# A nanobody against a highly charged surface

How do you grip a protein surface crowded with arginine, lysine and glutamate? Charged side chains offer salt bridges, but they are flexible and comfortable in water, and a binder must repay the cost of burying them. That is the problem posed by our target, a DUF4258 domain-containing protein from Alphaproteobacteria.

The target sequence: MAFSMTRHARERTTARNIPPMIVEMIVEYGDSRECGAGARSYVLTGNSMRAIRKVAGKEIAKVIEPYRTQKAYVIENAGRIITAAFAYTH

The starting nanobody: QVQLVESGGGLVQAGGSLRLSCAASGSTFSAYDMGWYRQAPGKQRDFLAVIYSDGDTAYADSVKGRFTISRDNAKNTAYLQMNSLKVEDTAVYYCAALYEDANDYDYWGQGTQVTVSS

The two are predicted to dock like this:
């Protein structure tokens, strides 16, 4: 995995019911885009899931798939995870 | 854009089988990953199965060995074969078309009711 995840990022994820392991997968495999003031957002896509299946295997991809569907996202700035949450849906 | 219509739901006795269909209209069906989900009253929508555009599949543990997802790209249709149904499988079942990148939208059907009686 990339070294973009920090101790601070793990501490911030506990409030939103997204396990740190899932945050790491979103940052490592997700599509990113700039979202202002130097921040980047990350979200899992079909391409993300194909990569996870190949590298981590089908059992891990199965655990991740619900987060893709619920549009779990991560906001990162300067190597720090600012937030991890589910996008508004339903 | 894509519209999805689920069918094949209904009332079935425990131990029985149903086959759900998800007919897609609009865009290129073969490019989508297709998924099946369900939601019982008062509960969150649960992932059941996905069939990727390359044909690979994944299942939730709760349905592995009982449910089979498949697709027929010529008919623009995804299927969920449900065997050995249990009362706890009672829910509204939804199909979804899941696109490949963050600039696209997932598309959802309106759902079909499955009721399993003891």
């Amino acid at each position: 995995m990339a070294f973009s995840m920090t101790r601070h990022a793990r501490e911030r994820t506990t409030a939103r019911n997204i396990p740190p392991m899932i945050v790491e997968m979103i940052v490592e495999y997700g599509d990113s885009r700039e979202c202002g003031a130097g921040a980047r957002s990350y979200v899992l896509t079909g391409n993300s899931m194909r990569a996870i299946r190949k590298v981590a295997g089908k059992e891990i991809a199965k655990v991740i798939e619900p987060y893709r569907t619920q549009k779990a996202y991560v906001i990162e700035n300067a190597g720090r995870i600012i937030t991890a949450a589910f996008a508004y849906t339903h | 854009q894509v519209q999805l219509v689920e069918s094949g739901g209904g009332l079935v006795q425990a131990g029985g089988s149903l086959r759900l269909s998800c007919a897609a209209s609009g865009s290129t069906f073969s490019a989508y990953d297709m998924g099946w989900y369900r939601q019982a009253p008062g509960k969150q929508r649960d992932f059941l199965a996905v069939i990727y555009s390359d044909g690979d599949t994944a299942y939730a543990d709760s349905v592995k060995g009982r449910f089979t997802i498949s697709r027929d790209n010529a008919k623009n249709t995804a299927y969920l074969q449900m065997n050995s149904l249990k009362v706890e499988d009672t829910a509204v079942y939804y199909c979804a078309a899941l696109y490949e990148d963050a600039n696209d939208y997932d598309y959802w059907g309106q759902g079909t009711q499955v009721t399993v009686s003891s």

Every structure and outcome here is computed, with no laboratory measurement behind it. Numbering runs sequentially along each chain, without an antibody scheme. Mutations are always in the binder, and we compare each mutant with the current lead, initially the starting nanobody.

## The CDR2 and CDR3 contacts

We begin with asparagine in place of Val50, glutamine in place of Leu98 and histidine in place of Asp101. Val50 rests against target Glu65 and Leu98 against target Arg68, while Asp101 only grazes the target. The mutant scores below the lead. It has no reliable placement, so losing nonpolar contact is only a possible explanation.

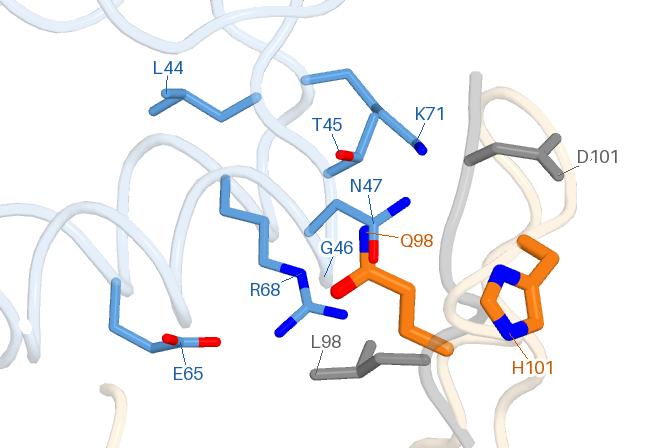
His101 and Gln98 overlaid on the earlier pose near target Thr45, Glu65 and Arg68, with old side chains gray, new ones orange and target residues blue. Throughout, dashed lines are the polar contacts of just the one model drawn; the text goes by what most predictions agree on, which may be fewer bonds.

Next come glutamate in place of Tyr52, aspartate in place of Leu98 and tyrosine in place of Glu100. Tyr52 touches target Met49 and Arg53 and hydrogen-bonds to Glu65. Leu98 meets target Arg68, and Glu100 bonds through its backbone to target Thr45, Gly46 and Asn47 while pairing with Arg50. Predicted affinity falls. The pose is uncertain, and we cannot separate the three changes.

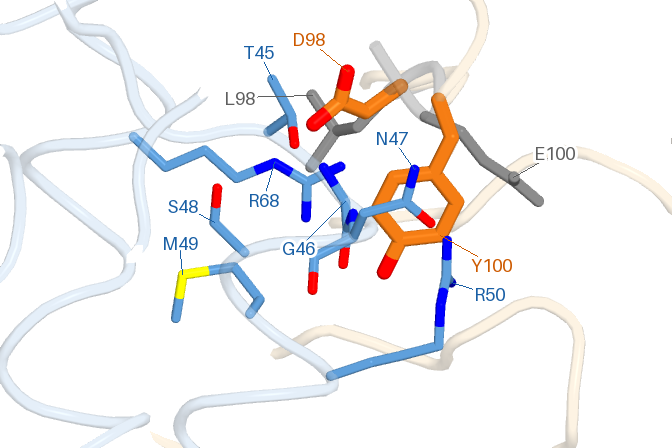
Tyr100 and Asp98 overlaid on the earlier pose near target Gly46, Arg50 and Arg68.

Now try alanine in place of Val50, trimming the side chain that meets target Glu65. This scores below the lead, without a dependable pose. Valine's branched shape probably fills space that a methyl group cannot.

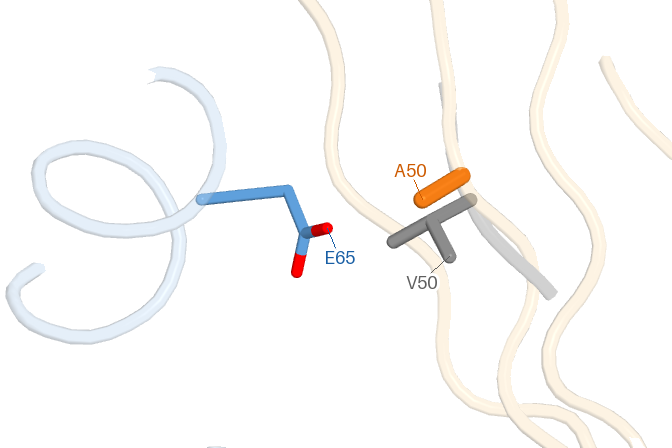
Alanine in place of Val50, beside target Glu65.

Take tryptophan in place of Tyr52, methionine in place of Asp54 and asparagine in place of Asp106. Tyr52 contacts target Met49, Arg53 and Glu65; Asp54 pairs with target Arg53; Asp106 skims target Thr69 and Lys71. Predicted affinity drops, and the placement is unresolved. The missing tyrosine hydroxyl or lost negative charge could each contribute.

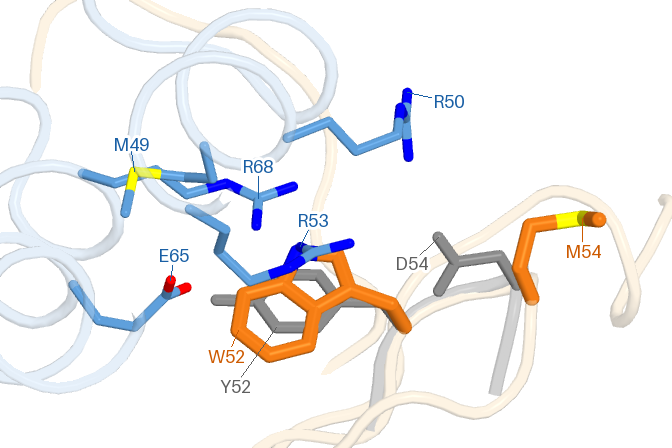
Trp52 and Met54 overlaid on the earlier pose near target Met49, Arg53 and Glu65.

## Along the target's helices

What about tryptophan in place of Tyr59, which brushes target Lys62? The mutant scores level with the lead. The larger ring makes equally little contact, suggesting a peripheral position, although binder Asn103 loses its hydrogen bond to target Arg33.

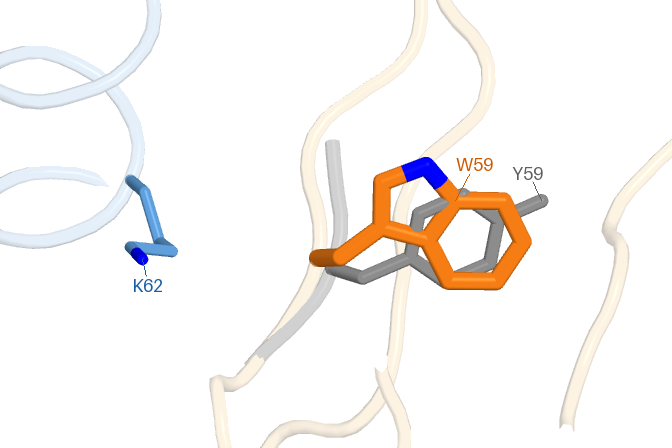
Tryptophan in place of Tyr59, near target Lys62.

Binder Asp56 forms salt bridges with target Arg53 and Lys58. With glycine in place of Asp56, predicted affinity falls. No trustworthy pose emerges, but a carboxylate between these positive groups seems useful, and glycine may also loosen the loop.

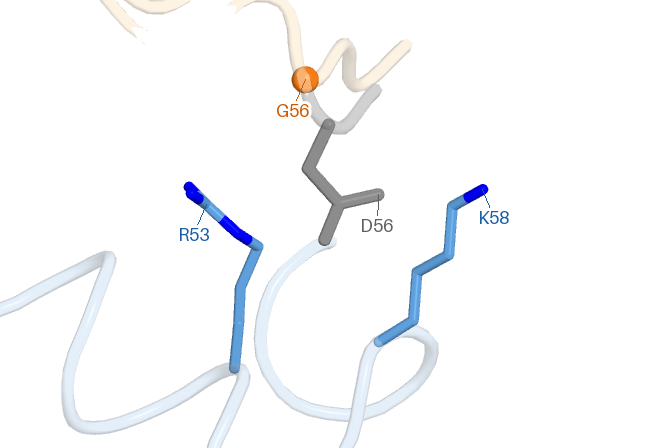
Glycine in place of Asp56, near target Arg53 and Lys58.

Consider serine in place of Leu98, the residue lying against target Arg68. The mutant scores below the lead, its docking uncertain. Arginine has a hydrocarbon stem, which leucine presumably covers better than a small polar residue can.

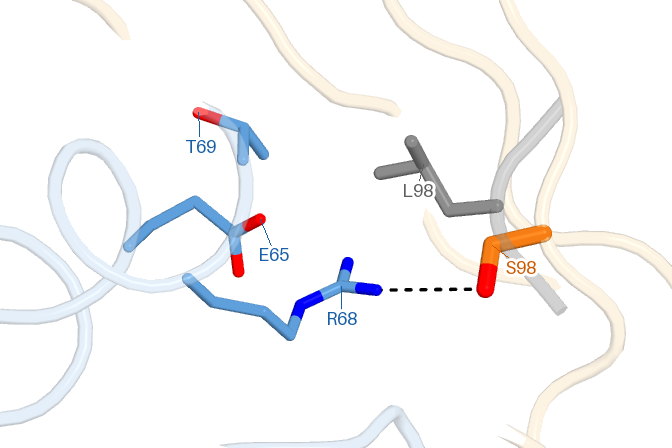
Serine in place of Leu98, near target Glu65, Arg68 and Thr69.

We then combine glutamate in place of Asp54, glycine in place of Asp56 and arginine in place of Asp106. The first two aspartates pair with target Arg53, Asp56 also reaches target Lys58, and Asp106 lies lightly against target Thr69 and Lys71. Down goes the predicted affinity, with no settled pose. Gly56 is unfavorable alone and could suffice to explain this.

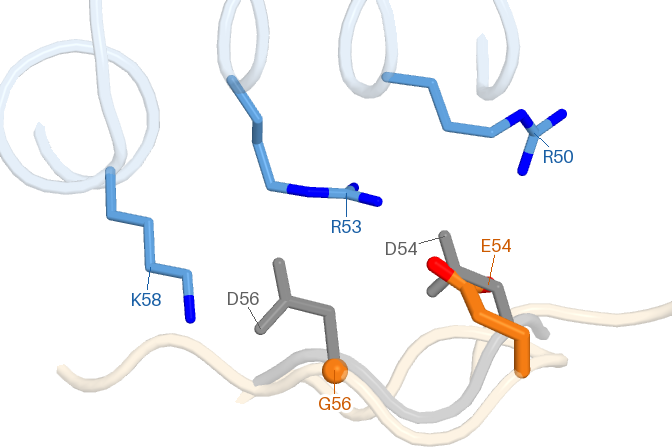
Glu54 and Gly56 overlaid on the earlier pose near target Arg50, Arg53 and Lys58.

## The CDR3 backbone and the CDR2 edge

Here is proline in place of Tyr99, whose backbone hydrogen-bonds to target Arg68. Predicted affinity rises sharply, and this becomes the current lead. Pro99 bonds backbone to backbone with target Gly46, binder Glu100 gains a bond to target Asn47, and binder Asp106 settles against target Lys71. The binder gives up its Asp33 bridge to target Arg50 and its Asn103 bond to target Arg33. Proline restricts backbone rotation, so it plausibly holds CDR3 in a shape that suits the target.

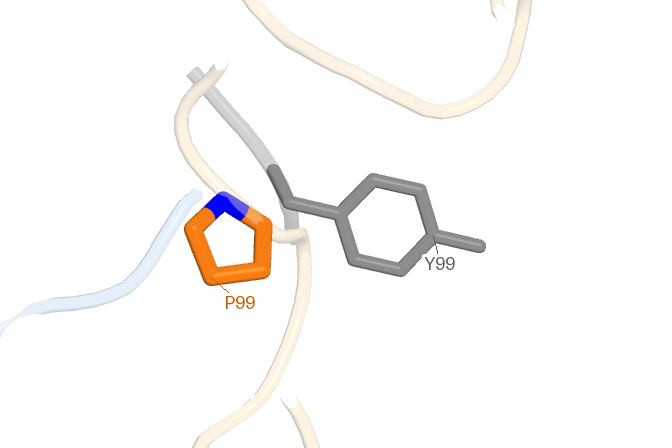
Proline in place of Tyr99, with no target residue close enough to draw.

On that background we put leucine in place of Ala58, which has no stable target contact. The mutant scores above the lead and replaces it. Leu58 reaches target Lys58 and Ala61, while binder Thr57 gains a backbone bond to that lysine. The longer side chain likely fills a gap against the helix.

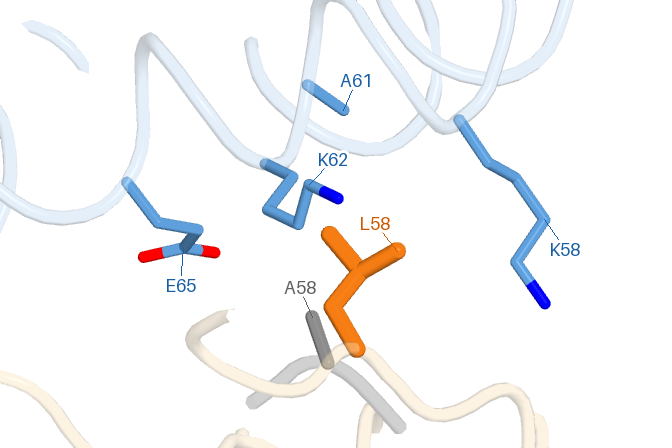
Leucine in place of Ala58, near target Lys58, Ala61, Lys62 and Glu65.

## CDR3 and its surroundings

Binder Asp106 now forms a salt bridge with target Lys71. With asparagine in place of Asp106, predicted affinity holds steady, and the lead stays. The amide touches Lys71 and bonds to the backbone of target Thr69, apparently an even trade.

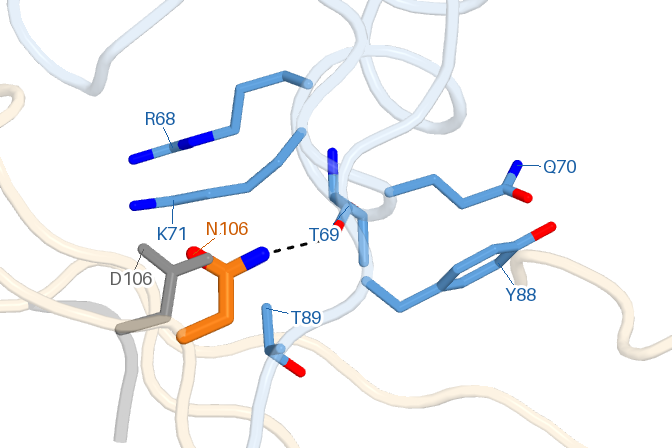
Asparagine in place of Asp106, near target Thr69 and Lys71.

Next we have threonine in place of Ser53, glycine in place of Ala102 and tryptophan in place of Asn103. Only Ala102 has a steady partner, target Asp31, which it touches and bonds through its backbone. The mutant scores about even and is set aside. Trp103 spreads across target Ser32, Arg33, Ser41, Tyr42 and Val43, Gly102 bonds to target Lys71, and Thr53 grazes target Arg50. Lost backbone bonds from binder Pro99 and Glu100 may offset the added surface.

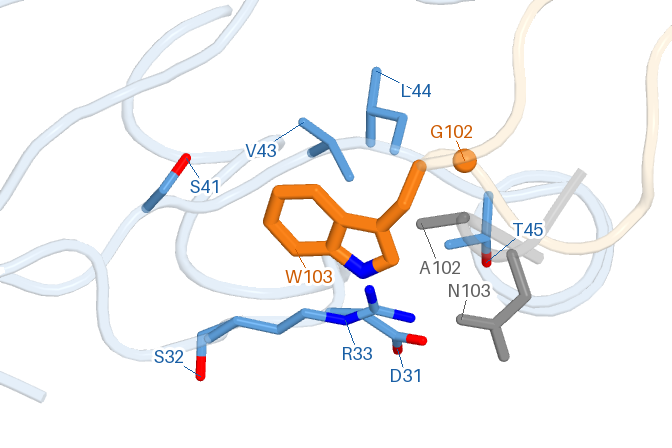
Trp103 and Gly102 near target Asp31, Arg33 and Val43, with the old binder overlaid on the new pose.

Binder Thr57 uses its backbone to bond with target Lys58. Glutamine in place of Thr57 leaves predicted affinity essentially unchanged. The bond persists, as we might expect when it does not involve the side chain.

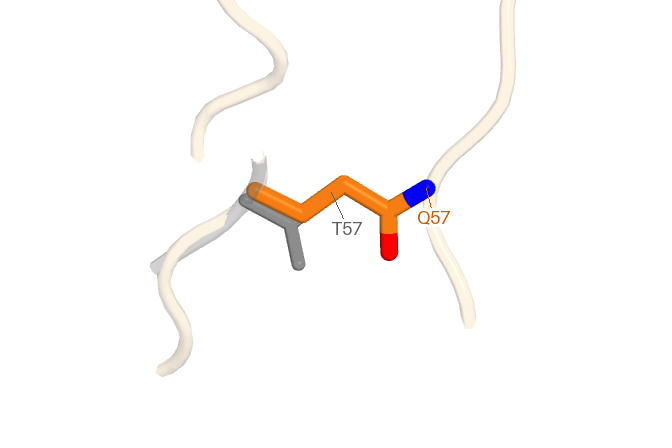
Glutamine in place of Thr57, with no target residue close enough to draw.

Try glutamate in place of Asp106, lengthening the partner of target Lys71. The two designs score alike. Glu106 only skims target Arg68, Thr69 and Lys71, further evidence that this salt bridge is dispensable.

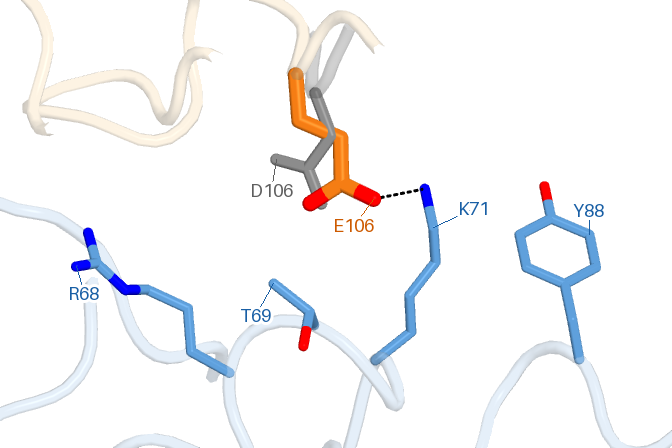
Glutamate in place of Asp106, near target Arg68, Thr69 and Lys71.

Would aspartate in place of Leu98 suit that residue's neighbor, target Arg68? Predicted affinity falls. Asp98 touches Arg68 and hydrogen-bonds to target Thr69, but forms no salt bridge and sits near target Glu65. Repulsion and the cost of burying a charge probably outweigh its new bonds.

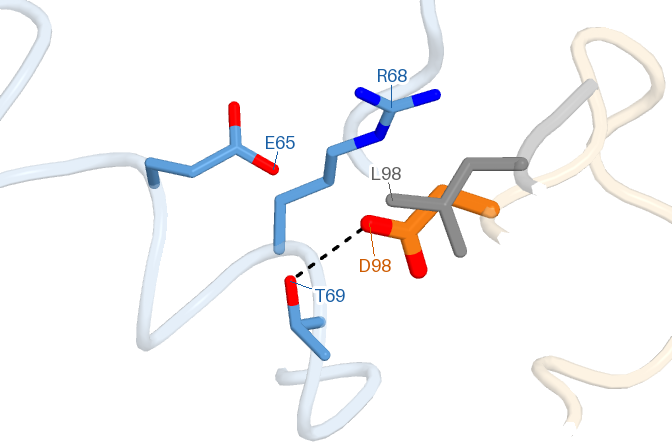
Aspartate in place of Leu98, near target Glu65, Arg68 and Thr69.

Now combine glycine in place of Ala102, tryptophan in place of Asn103 and asparagine in place of Asp106. Ala102 contacts target Asp31, Asn103 has no steady partner, and Asp106 pairs with target Lys71. This mutant scores above the lead and takes over. Trp103 covers the target's strands from Ser32 and Arg33 to Val43, Gly102 and Asn106 bond to target Lys71, and Asn106 also bonds to target Thr69. Asn106 alone was neutral, as were the other two alongside Thr53, so the gain seems to depend on the combination.

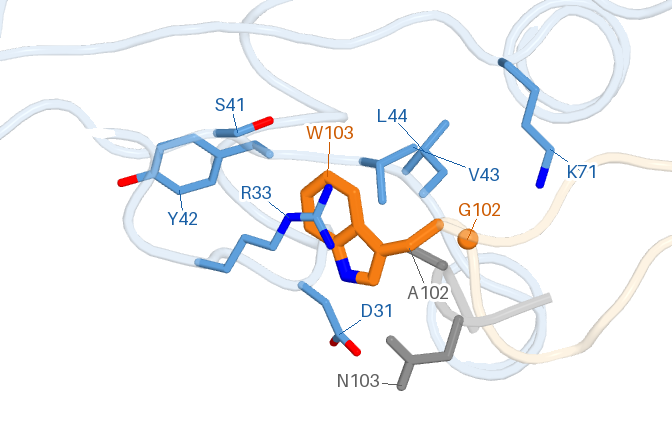
Trp103 and Gly102 near target Arg33, Val43 and Lys71, with the old binder overlaid on the new pose.

We follow with alanine in place of Ser53, isoleucine in place of Leu98 and serine in place of Asp104. These grazed target Arg50, touched target Arg68 and made a backbone bond to target Lys71, respectively. Predicted affinity hardly moves, so the lead stands. Ala53 has no steady contact, Ile98 meets target Arg68 and Thr69, and Ser104 keeps the bond. Preserving hydrophobic bulk and backbone bonding appears sufficient.

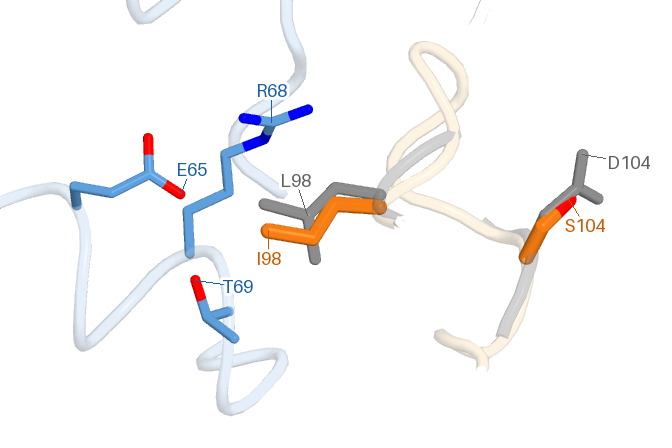
Ile98 and Ser104, with target Glu65, Arg68 and Thr69.

## Across the helices and strands

Take asparagine in place of Leu58, phenylalanine in place of Trp103 and aspartate in place of Asn106. Leu58 contacts target Arg53, Lys58, Ala61 and Lys62; Trp103 covers the strands; Asn106 bonds to target Thr69 and Lys71. The mutant scores far below the lead. Asn58 bonds to target Lys58 but loses Arg53 and Ala61, Phe103 exchanges target Tyr42 for Asp31, and Asp106 restores its salt bridge. Reduced nonpolar coverage is a plausible cause, though no single mutation can be blamed.

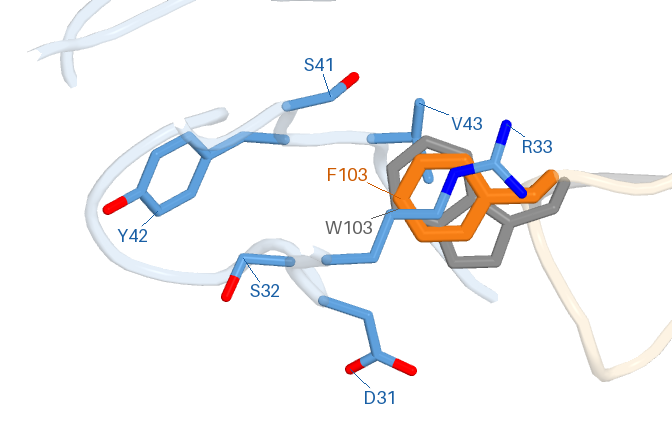
Phenylalanine in place of Trp103, near target Asp31, Arg33, Tyr42 and Val43.

Consider also tyrosine in place of Asp56, serine in place of Leu58 and serine in place of Asn106. Asp56 bridges target Arg53 and Lys58, Leu58 lies along that same face, and Asn106 bonds to target Thr69 and Lys71. Predicted affinity falls steeply. Tyr56 touches Arg53 without pairing, both serines make only glancing contact, and binder Asp54 loses its bridge to Arg53. Charge pairing and close fit seem to be lost together.

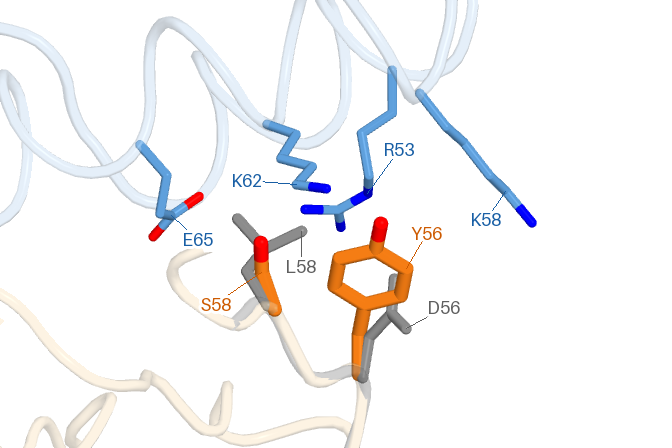
Ser58 and Tyr56 near target Arg53, Lys58, Lys62 and Glu65, with the old binder overlaid on the new pose.

## What this target wants

The best design carries Leu58, Pro99, Gly102, Trp103 and Asn106. It scores far above the start, with a confidently predicted interface.

Its sequence: QVQLVESGGGLVQAGGSLRLSCAASGSTFSAYDMGWYRQAPGKQRDFLAVIYSDGDTLYADSVKGRFTISRDNAKNTAYLQMNSLKVEDTAVYYCAALPEDGWDYNYWGQGTQVTVSS

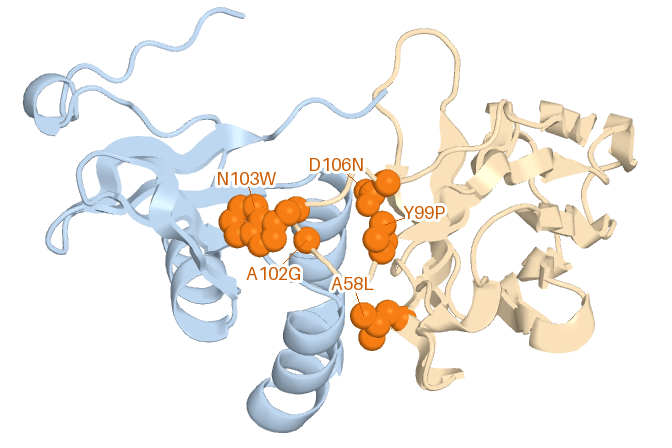
The final complex, with the target pale blue, the binder pale orange and side chains that differ from the start as orange spheres.

The predictions favor acidic residues at binder positions 54 and 56, facing target Arg50, Arg53 and Lys58, with the clearest evidence for Asp56. Beside them they favor hydrophobic contact with the helices: Val50 against target Glu65, Leu58 near target Lys58 and Ala61, and leucine or isoleucine at 98 against target Arg68. Binder Tyr52 and the framework's Tyr37 and Phe47 add aromatic contacts, though none is tested alone.

In CDR3, they favor proline at 99, the backbone bonds of Glu100, and Gly102, Trp103 and Asn106 as a set, with the large ring on the target's strands. Binder positions 53, 57, 59 and 104 look more forgiving. They argue against shrinking Val50, removing Asp56, or putting small or polar residues at 58 and 98. Above all, check the neighbors before adding a charge: the site facing target Arg68 also lies beside Glu65, and it is predicted to prefer a hydrocarbon side chain.